Nanobody design against a DUF5655 domain-containing protein

The target is a DUF5655 domain-containing protein from Marinifilaceae, or possibly one domain of it. The site covers several strands and nearby loops, where hydrophobic side chains lie among charged ones. All structures and outcomes here are computed predictions, not experimental measurements.

Target sequence: MPWTCPNCKRILPGPNQYHSCYITDKETHIKKMGDHVIDTFTLLEEYVNTFENIEILYLKTCIQFKIGANFLSVYPKKDRLVLEYQLHQEEDVFPVIFCKRISKNRVLHRLVIAEPDDFDEQIKDWIKAAYWTVRKK

Starting nanobody: EVQLQESGGGLVQAGGSLRLSCAASGRTFDVFGMGWFRQAPGKEREFVAEIYLKRGLTYYADSVKGRFTISRDNAKNTVYLQMNSLKPEDTAVYYCAAPDSFSLEYSYWGQGTQVTVSS

Numbering is sequential along each chain, not by an antibody scheme. Edits are always in the binder, and each variant is made from and compared with the working design, the best so far.

The Glu50 to Trp variant is set against the starting design, and its predicted binding is far inferior. CDR2's Glu50 forms a salt bridge with target Arg80, which a neutral indole cannot replace. The variant has no reliable pose.

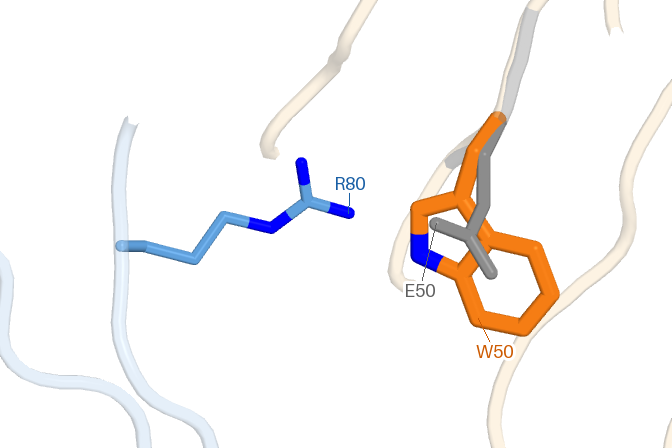
Glu50 to Trp with target Arg80, showing the old side chain in gray, the new in orange and the target in blue. In every panel, a dashed line is a polar contact in that particular model; some don't hold up in repeat predictions, and the text doesn't count them.

The Tyr52 to Val variant is predicted to bind far worse. In CDR2, Tyr52 hydrogen-bonds to target Arg80 and rests on target Ile97 and Val112. Valine is probably too short to cover that patch, though its placement is uncertain.

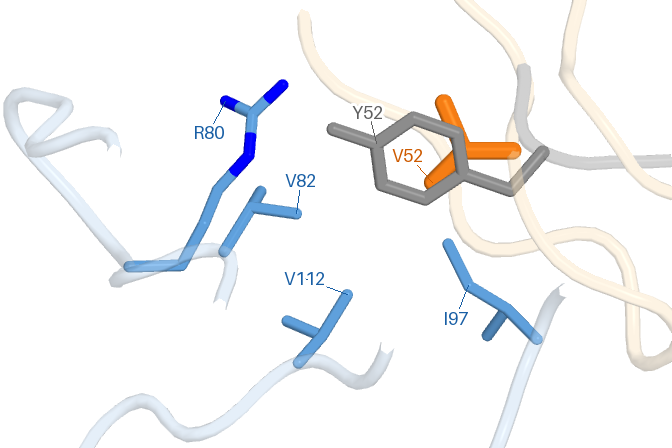
Tyr52 to Val with target Arg80, Ile97 and Val112.

With Phe29 to Tyr, Leu57 to Glu and Phe102 to Trp in place, the binder is expected to underperform greatly. CDR1's Phe29 only grazes the target, whereas CDR2's Leu57 meets target Val112 and CDR3's Phe102 lies around target Leu12. Charge beside valine may be costly, but no dependable pose emerges and no edit is isolated.

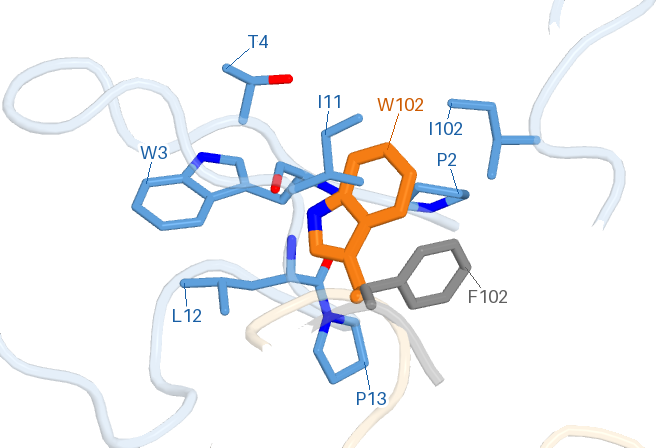
Phe102 to Trp with target Pro2, Ile11, Leu12 and Pro13.

Given Leu104 to Tyr, the binder's predicted hold loosens sharply. This CDR3 leucine sits among target Tyr75, Val82 and Arg110. The variant cannot be placed reliably, perhaps because the ring is too large.

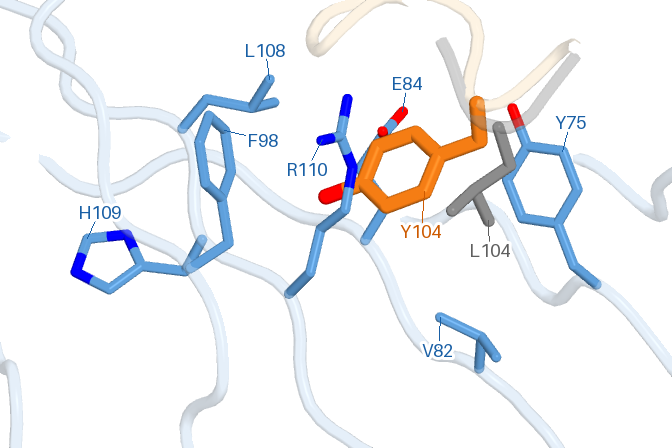
Leu104 to Tyr with target Tyr75, Val82 and Arg110.

For predicted binding, Phe32 to Asp, Tyr59 to Pro and Glu105 to Ile are together highly detrimental. They remove a CDR1 ring from target Phe98 and Arg110, a CDR2 ring from target Asp79 and Arg80, and a CDR3 salt bridge to target Arg10. Any of these losses could matter, and the new contacts are unknown.

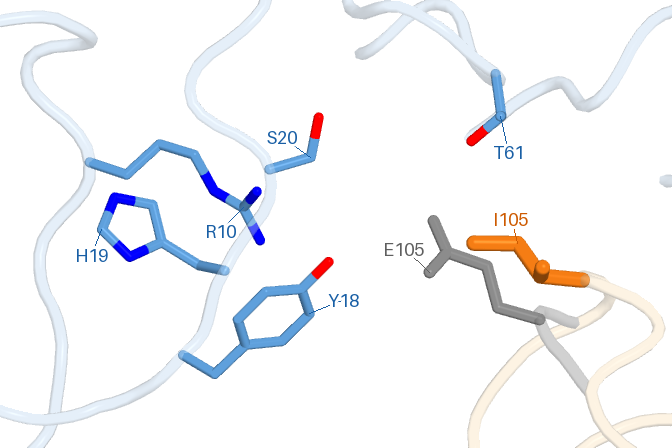
Glu105 to Ile with target Arg10 and Thr61.

The modelled grip of the Leu104 to Ile variant tightens, and it becomes the working design. Isoleucine keeps the contacts with target Tyr75, Val82 and Arg110. Elsewhere, binder Phe32 and Tyr52 both reach target Val82, while binder Ser101 loses a backbone hydrogen bond. Branching nearer the backbone may let the neighbouring rings settle better.

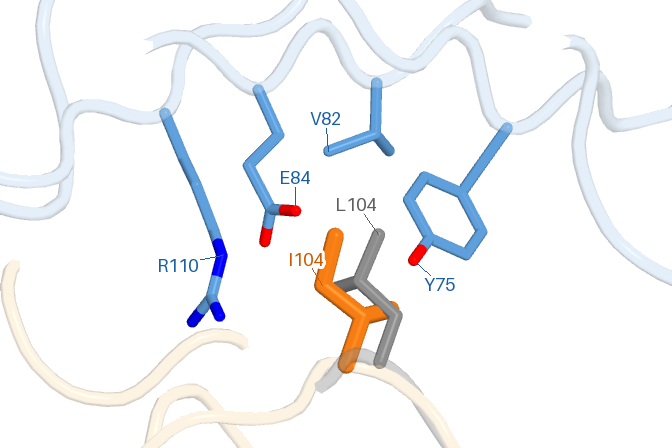
Leu104 to Ile with target Tyr75, Val82 and Arg110.

Set against the working design, Tyr52 to Pro, Leu57 to Gln and Tyr59 to Asp give far inferior computed binding. The original side chains cover target Arg80, Val82, Ile97 and Val112. No trustworthy pose remains, plausibly because CDR2 loses hydrophobic surface and proline constrains its backbone.

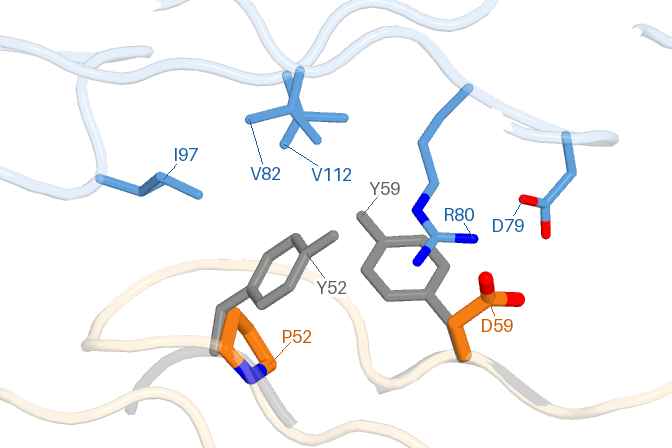
Tyr52 to Pro and Tyr59 to Asp with target Arg80, Ile97 and Val112.

The variant with Asp30 to Tyr, Phe32 to Met and Phe102 to Leu is predicted to bind much worse. CDR1 loses Asp30's salt bridge to target Lys100, Met32 misses target Val82, and Leu102 lacks the ring's current contact with target Ile102. Nothing appears to compensate.

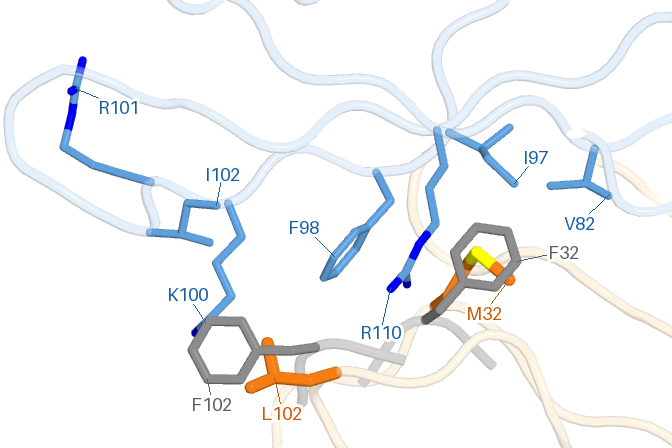
Phe102 to Leu and Phe32 to Met with target Val82, Phe98 and Ile102.

With Phe32 to Leu, Arg55 to Asn and Ser101 to Tyr, predicted binding falls far behind the working design. CDR2's Asn55 keeps the hydrogen bond to target Val96's backbone, and CDR3's Tyr101 leans on target Lys100. However, Leu32 loses target Val82 and Arg110, while binder Asp30's salt bridge and Tyr52's hydrogen bond disappear, apparently outweighing the added packing.

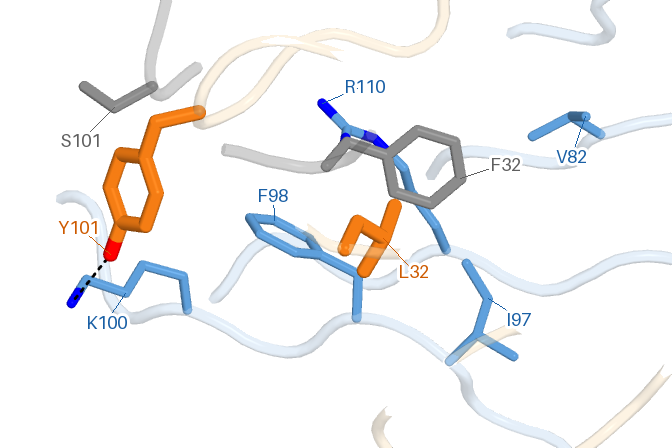
Phe32 to Leu and Ser101 to Tyr with target Phe98, Lys100 and Arg110.

Once Phe102 to Trp, Ile104 to Thr and Glu105 to Asp are present, the expected hold loosens greatly. Threonine offers target Tyr75 and Val82 less hydrophobic surface, and aspartate may fall short of glutamate's hydrogen bond to target Thr61. Without a reliable pose, both explanations are tentative.

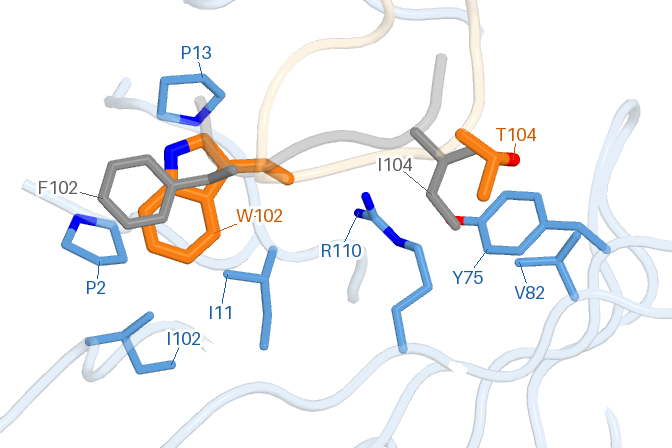
Phe102 to Trp and Ile104 to Thr with target Pro13, Tyr75 and Val82.

As far as computed binding goes, Phe32 to Val, Tyr59 to Phe and Phe102 to Trp are beneficial, and all carry forward. Trp102 trades target Lys100 and Ile102 for target Pro2, Ile11, Leu12, Pro13, Phe98 and Leu108, a hydrophobic surface suited to a broad indole. Val32 retains only target Phe98. Phe59 moves from target Arg80 to Val112 and Ala114, while binder framework Phe47 meets target Asp79 and Arg80. Trp102 also appears in two earlier losing variants, so its value may depend on the accompanying edits.

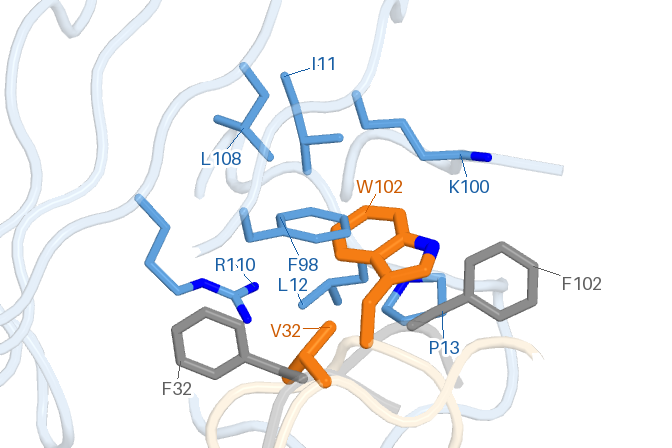
Phe102 to Trp and Phe32 to Val with target Leu12, Pro13 and Phe98.

With Val32 to Phe, Lys54 to Asn and Phe59 to Tyr, the predicted grip loosens drastically. The restored residues regain target Arg110 and Arg80, but CDR2 loses Lys54's salt bridge to target Asp92, and binder Phe47 disengages. The missing charge may matter, or Phe32 may suit Trp102 poorly.

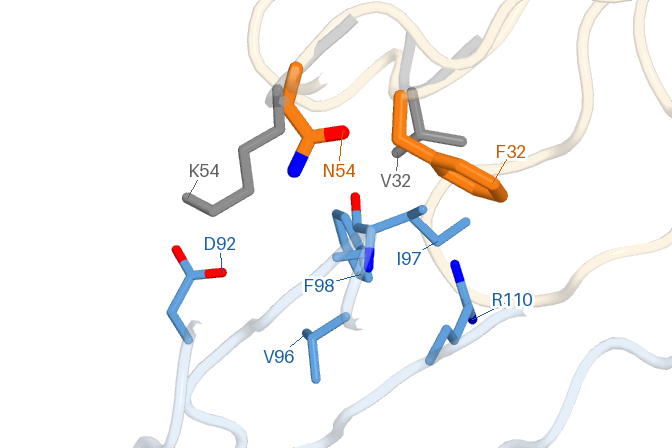
Lys54 to Asn and Val32 to Phe with target Asp92, Ile97 and Phe98.

The variant with Phe59 to Tyr, Trp102 to Phe and Ile104 to Leu is far inferior to the working design in modelled binding. The pose shifts, and Leu104 loses target Glu84. Phe102 keeps its backbone hydrogen bond to target Arg110 but none of the indole's packing, a likely contributor.

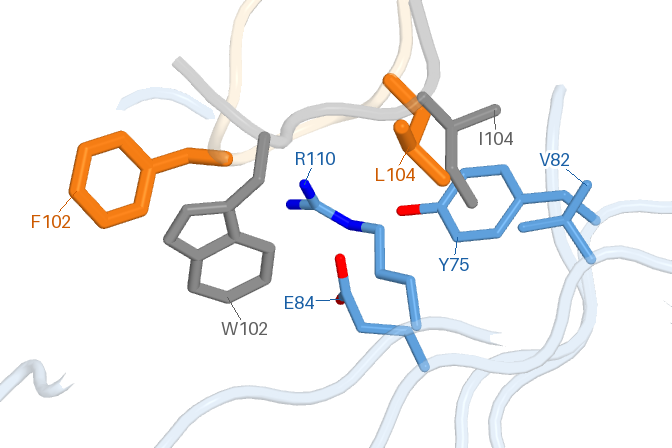
Trp102 to Phe and Ile104 to Leu with target Tyr75, Glu84 and Arg110.

The variant with Tyr52 to Phe, Phe59 to Tyr and Asp100 to Tyr is predicted to bind better, and becomes the working design. Phe52 keeps target Ile97 and Val112, shedding a hydroxyl that no longer bonds to the target, and Tyr59 keeps target Val112. CDR3's Tyr100 gives up a hydrogen bond to target Gln17 but lies against both it and target Pro13. Binder Lys54 and Arg55 also pack against target Asp92. The added packing may explain the gain, though no single edit can be credited.

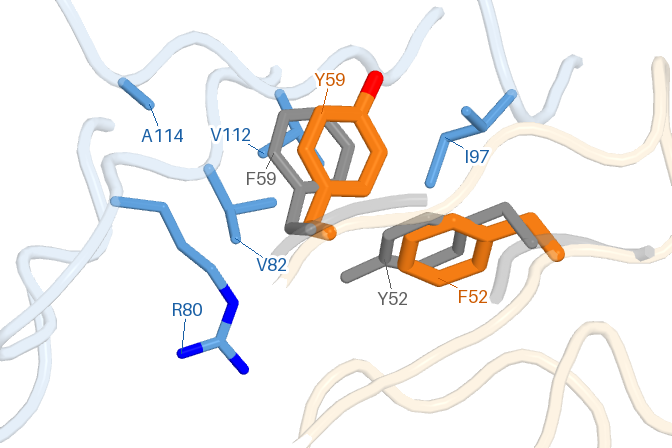
Phe59 to Tyr and Tyr52 to Phe with target Ile97, Val112 and Ala114.

With Ile104 to Glu in place, the binder is expected to underperform the working design by a wide margin. Isoleucine touches target Tyr75, Val82, Glu84 and Arg110. No clear pose results, possibly because glutamate would bury a charge near another acid.

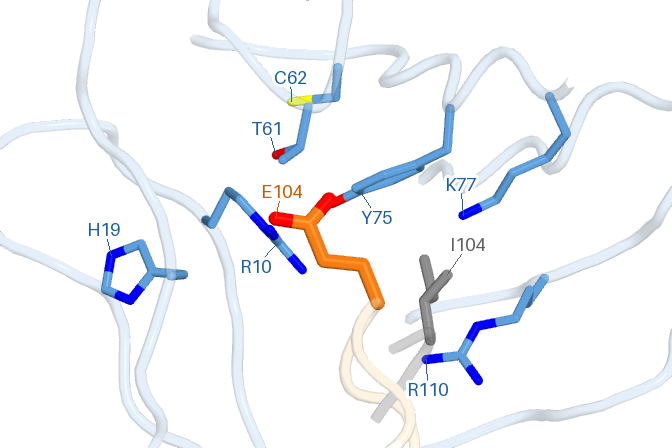
Ile104 to Glu with target Tyr75, Lys77 and Arg110.

Given Ile104 to Arg, the computed hold loosens severely, again without a dependable pose. That both charges fare badly suggests the spot around target Val82 prefers a compact hydrophobe despite its charged neighbours.

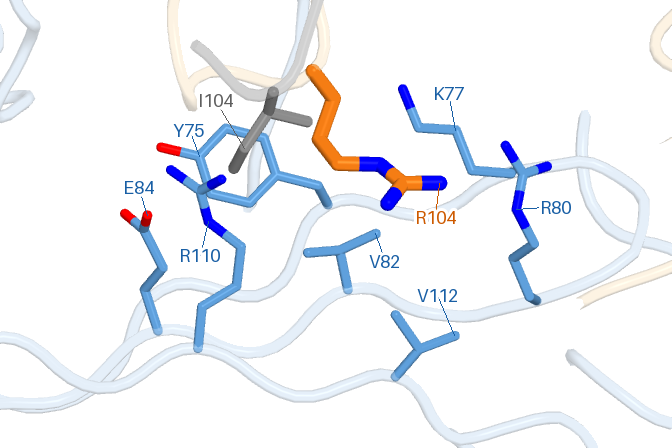
Ile104 to Arg with target Tyr75, Val82, Glu84 and Arg110.

For modelled binding, Phe52 to Leu, Leu57 to Tyr and Tyr100 to Phe are strongly detrimental. Leu52 loses target Val112, Tyr57 loses target Pro95, and binder Lys54 loses its packing. Phe100 keeps target Pro13 and Gln17, so the CDR2 edits seem the likelier cause.

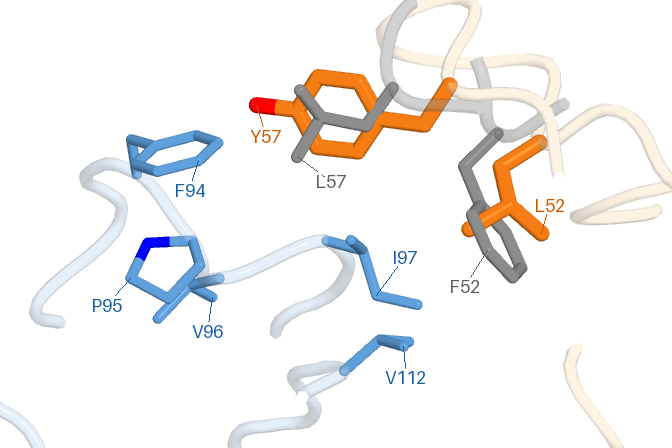
Leu57 to Tyr and Phe52 to Leu with target Pro95, Ile97 and Val112.

The predicted grip of the variant with Arg55 to Gly, Ser103 to Tyr and Glu105 to Asp loosens. CDR3's Tyr103 adds target Leu12 and moves its hydrogen bond from target Gln17 to target Tyr18's backbone. Asp105 pairs with target Lys77 instead of Arg10. Glycine forfeits arginine's salt bridge, hydrogen bonds and packing along target Asp92 to Val96, which probably outweighs any gain.

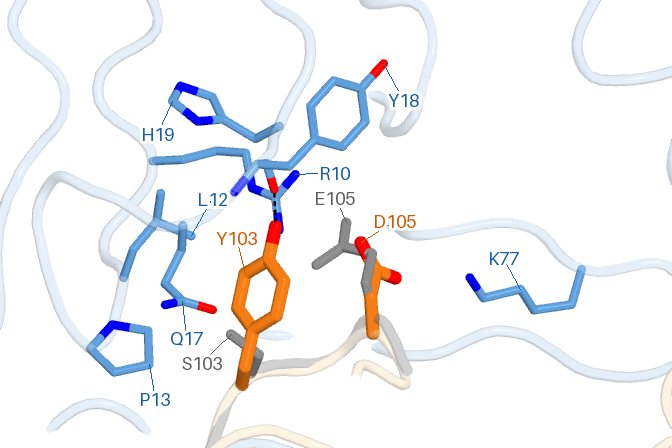
Ser103 to Tyr and Glu105 to Asp with target Arg10, Gln17, Tyr18 and Lys77.

The best design overall carries Phe32 to Val, Tyr52 to Phe, Asp100 to Tyr, Phe102 to Trp and Leu104 to Ile. Its interface is modelled confidently, and its predicted binding is far better than the starting design's.

Final nanobody: EVQLQESGGGLVQAGGSLRLSCAASGRTFDVVGMGWFRQAPGKEREFVAEIFLKRGLTYYADSVKGRFTISRDNAKNTVYLQMNSLKPEDTAVYYCAAPYSWSIEYSYWGQGTQVTVSS

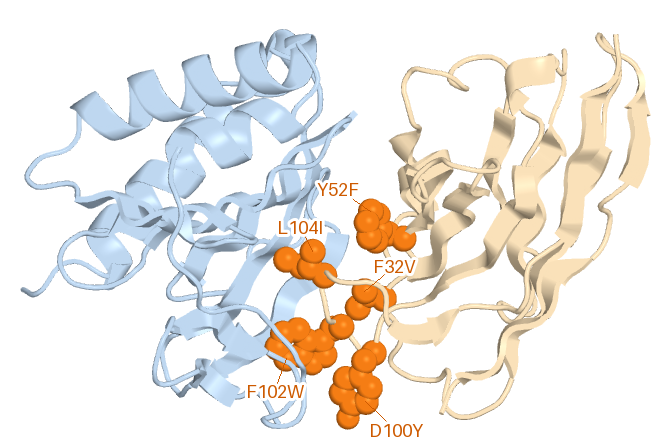
The final complex, with the target pale blue, the binder pale orange and side chains that differ from the start as orange spheres.

The predictions favor a binder with fitted hydrophobic contacts bordered by salt bridges. In CDR3, that means Ile104 against target Tyr75 and Val82, Trp102 across target Ile11 to Pro13 and Phe98, and Tyr100 on target Pro13 and Gln17. Only the isoleucine's benefit is isolated, and tryptophan succeeds only with the small binder Val32 present. In CDR2, they favor an aromatic ring at 52 over target Ile97 and Val112, leucine at 57 and a ring at 59. Binder Glu50 pairs with target Arg80, binder Lys54 and Arg55 with target Asp92, and binder Glu105 with target Arg10. Single edits argue against charge or a bulky ring at binder position 104, a small side chain at 52 and tryptophan at 50. Combined edits suggest also avoiding polar residues at 57, proline in CDR2 and loss of the positive charges at 54 and 55.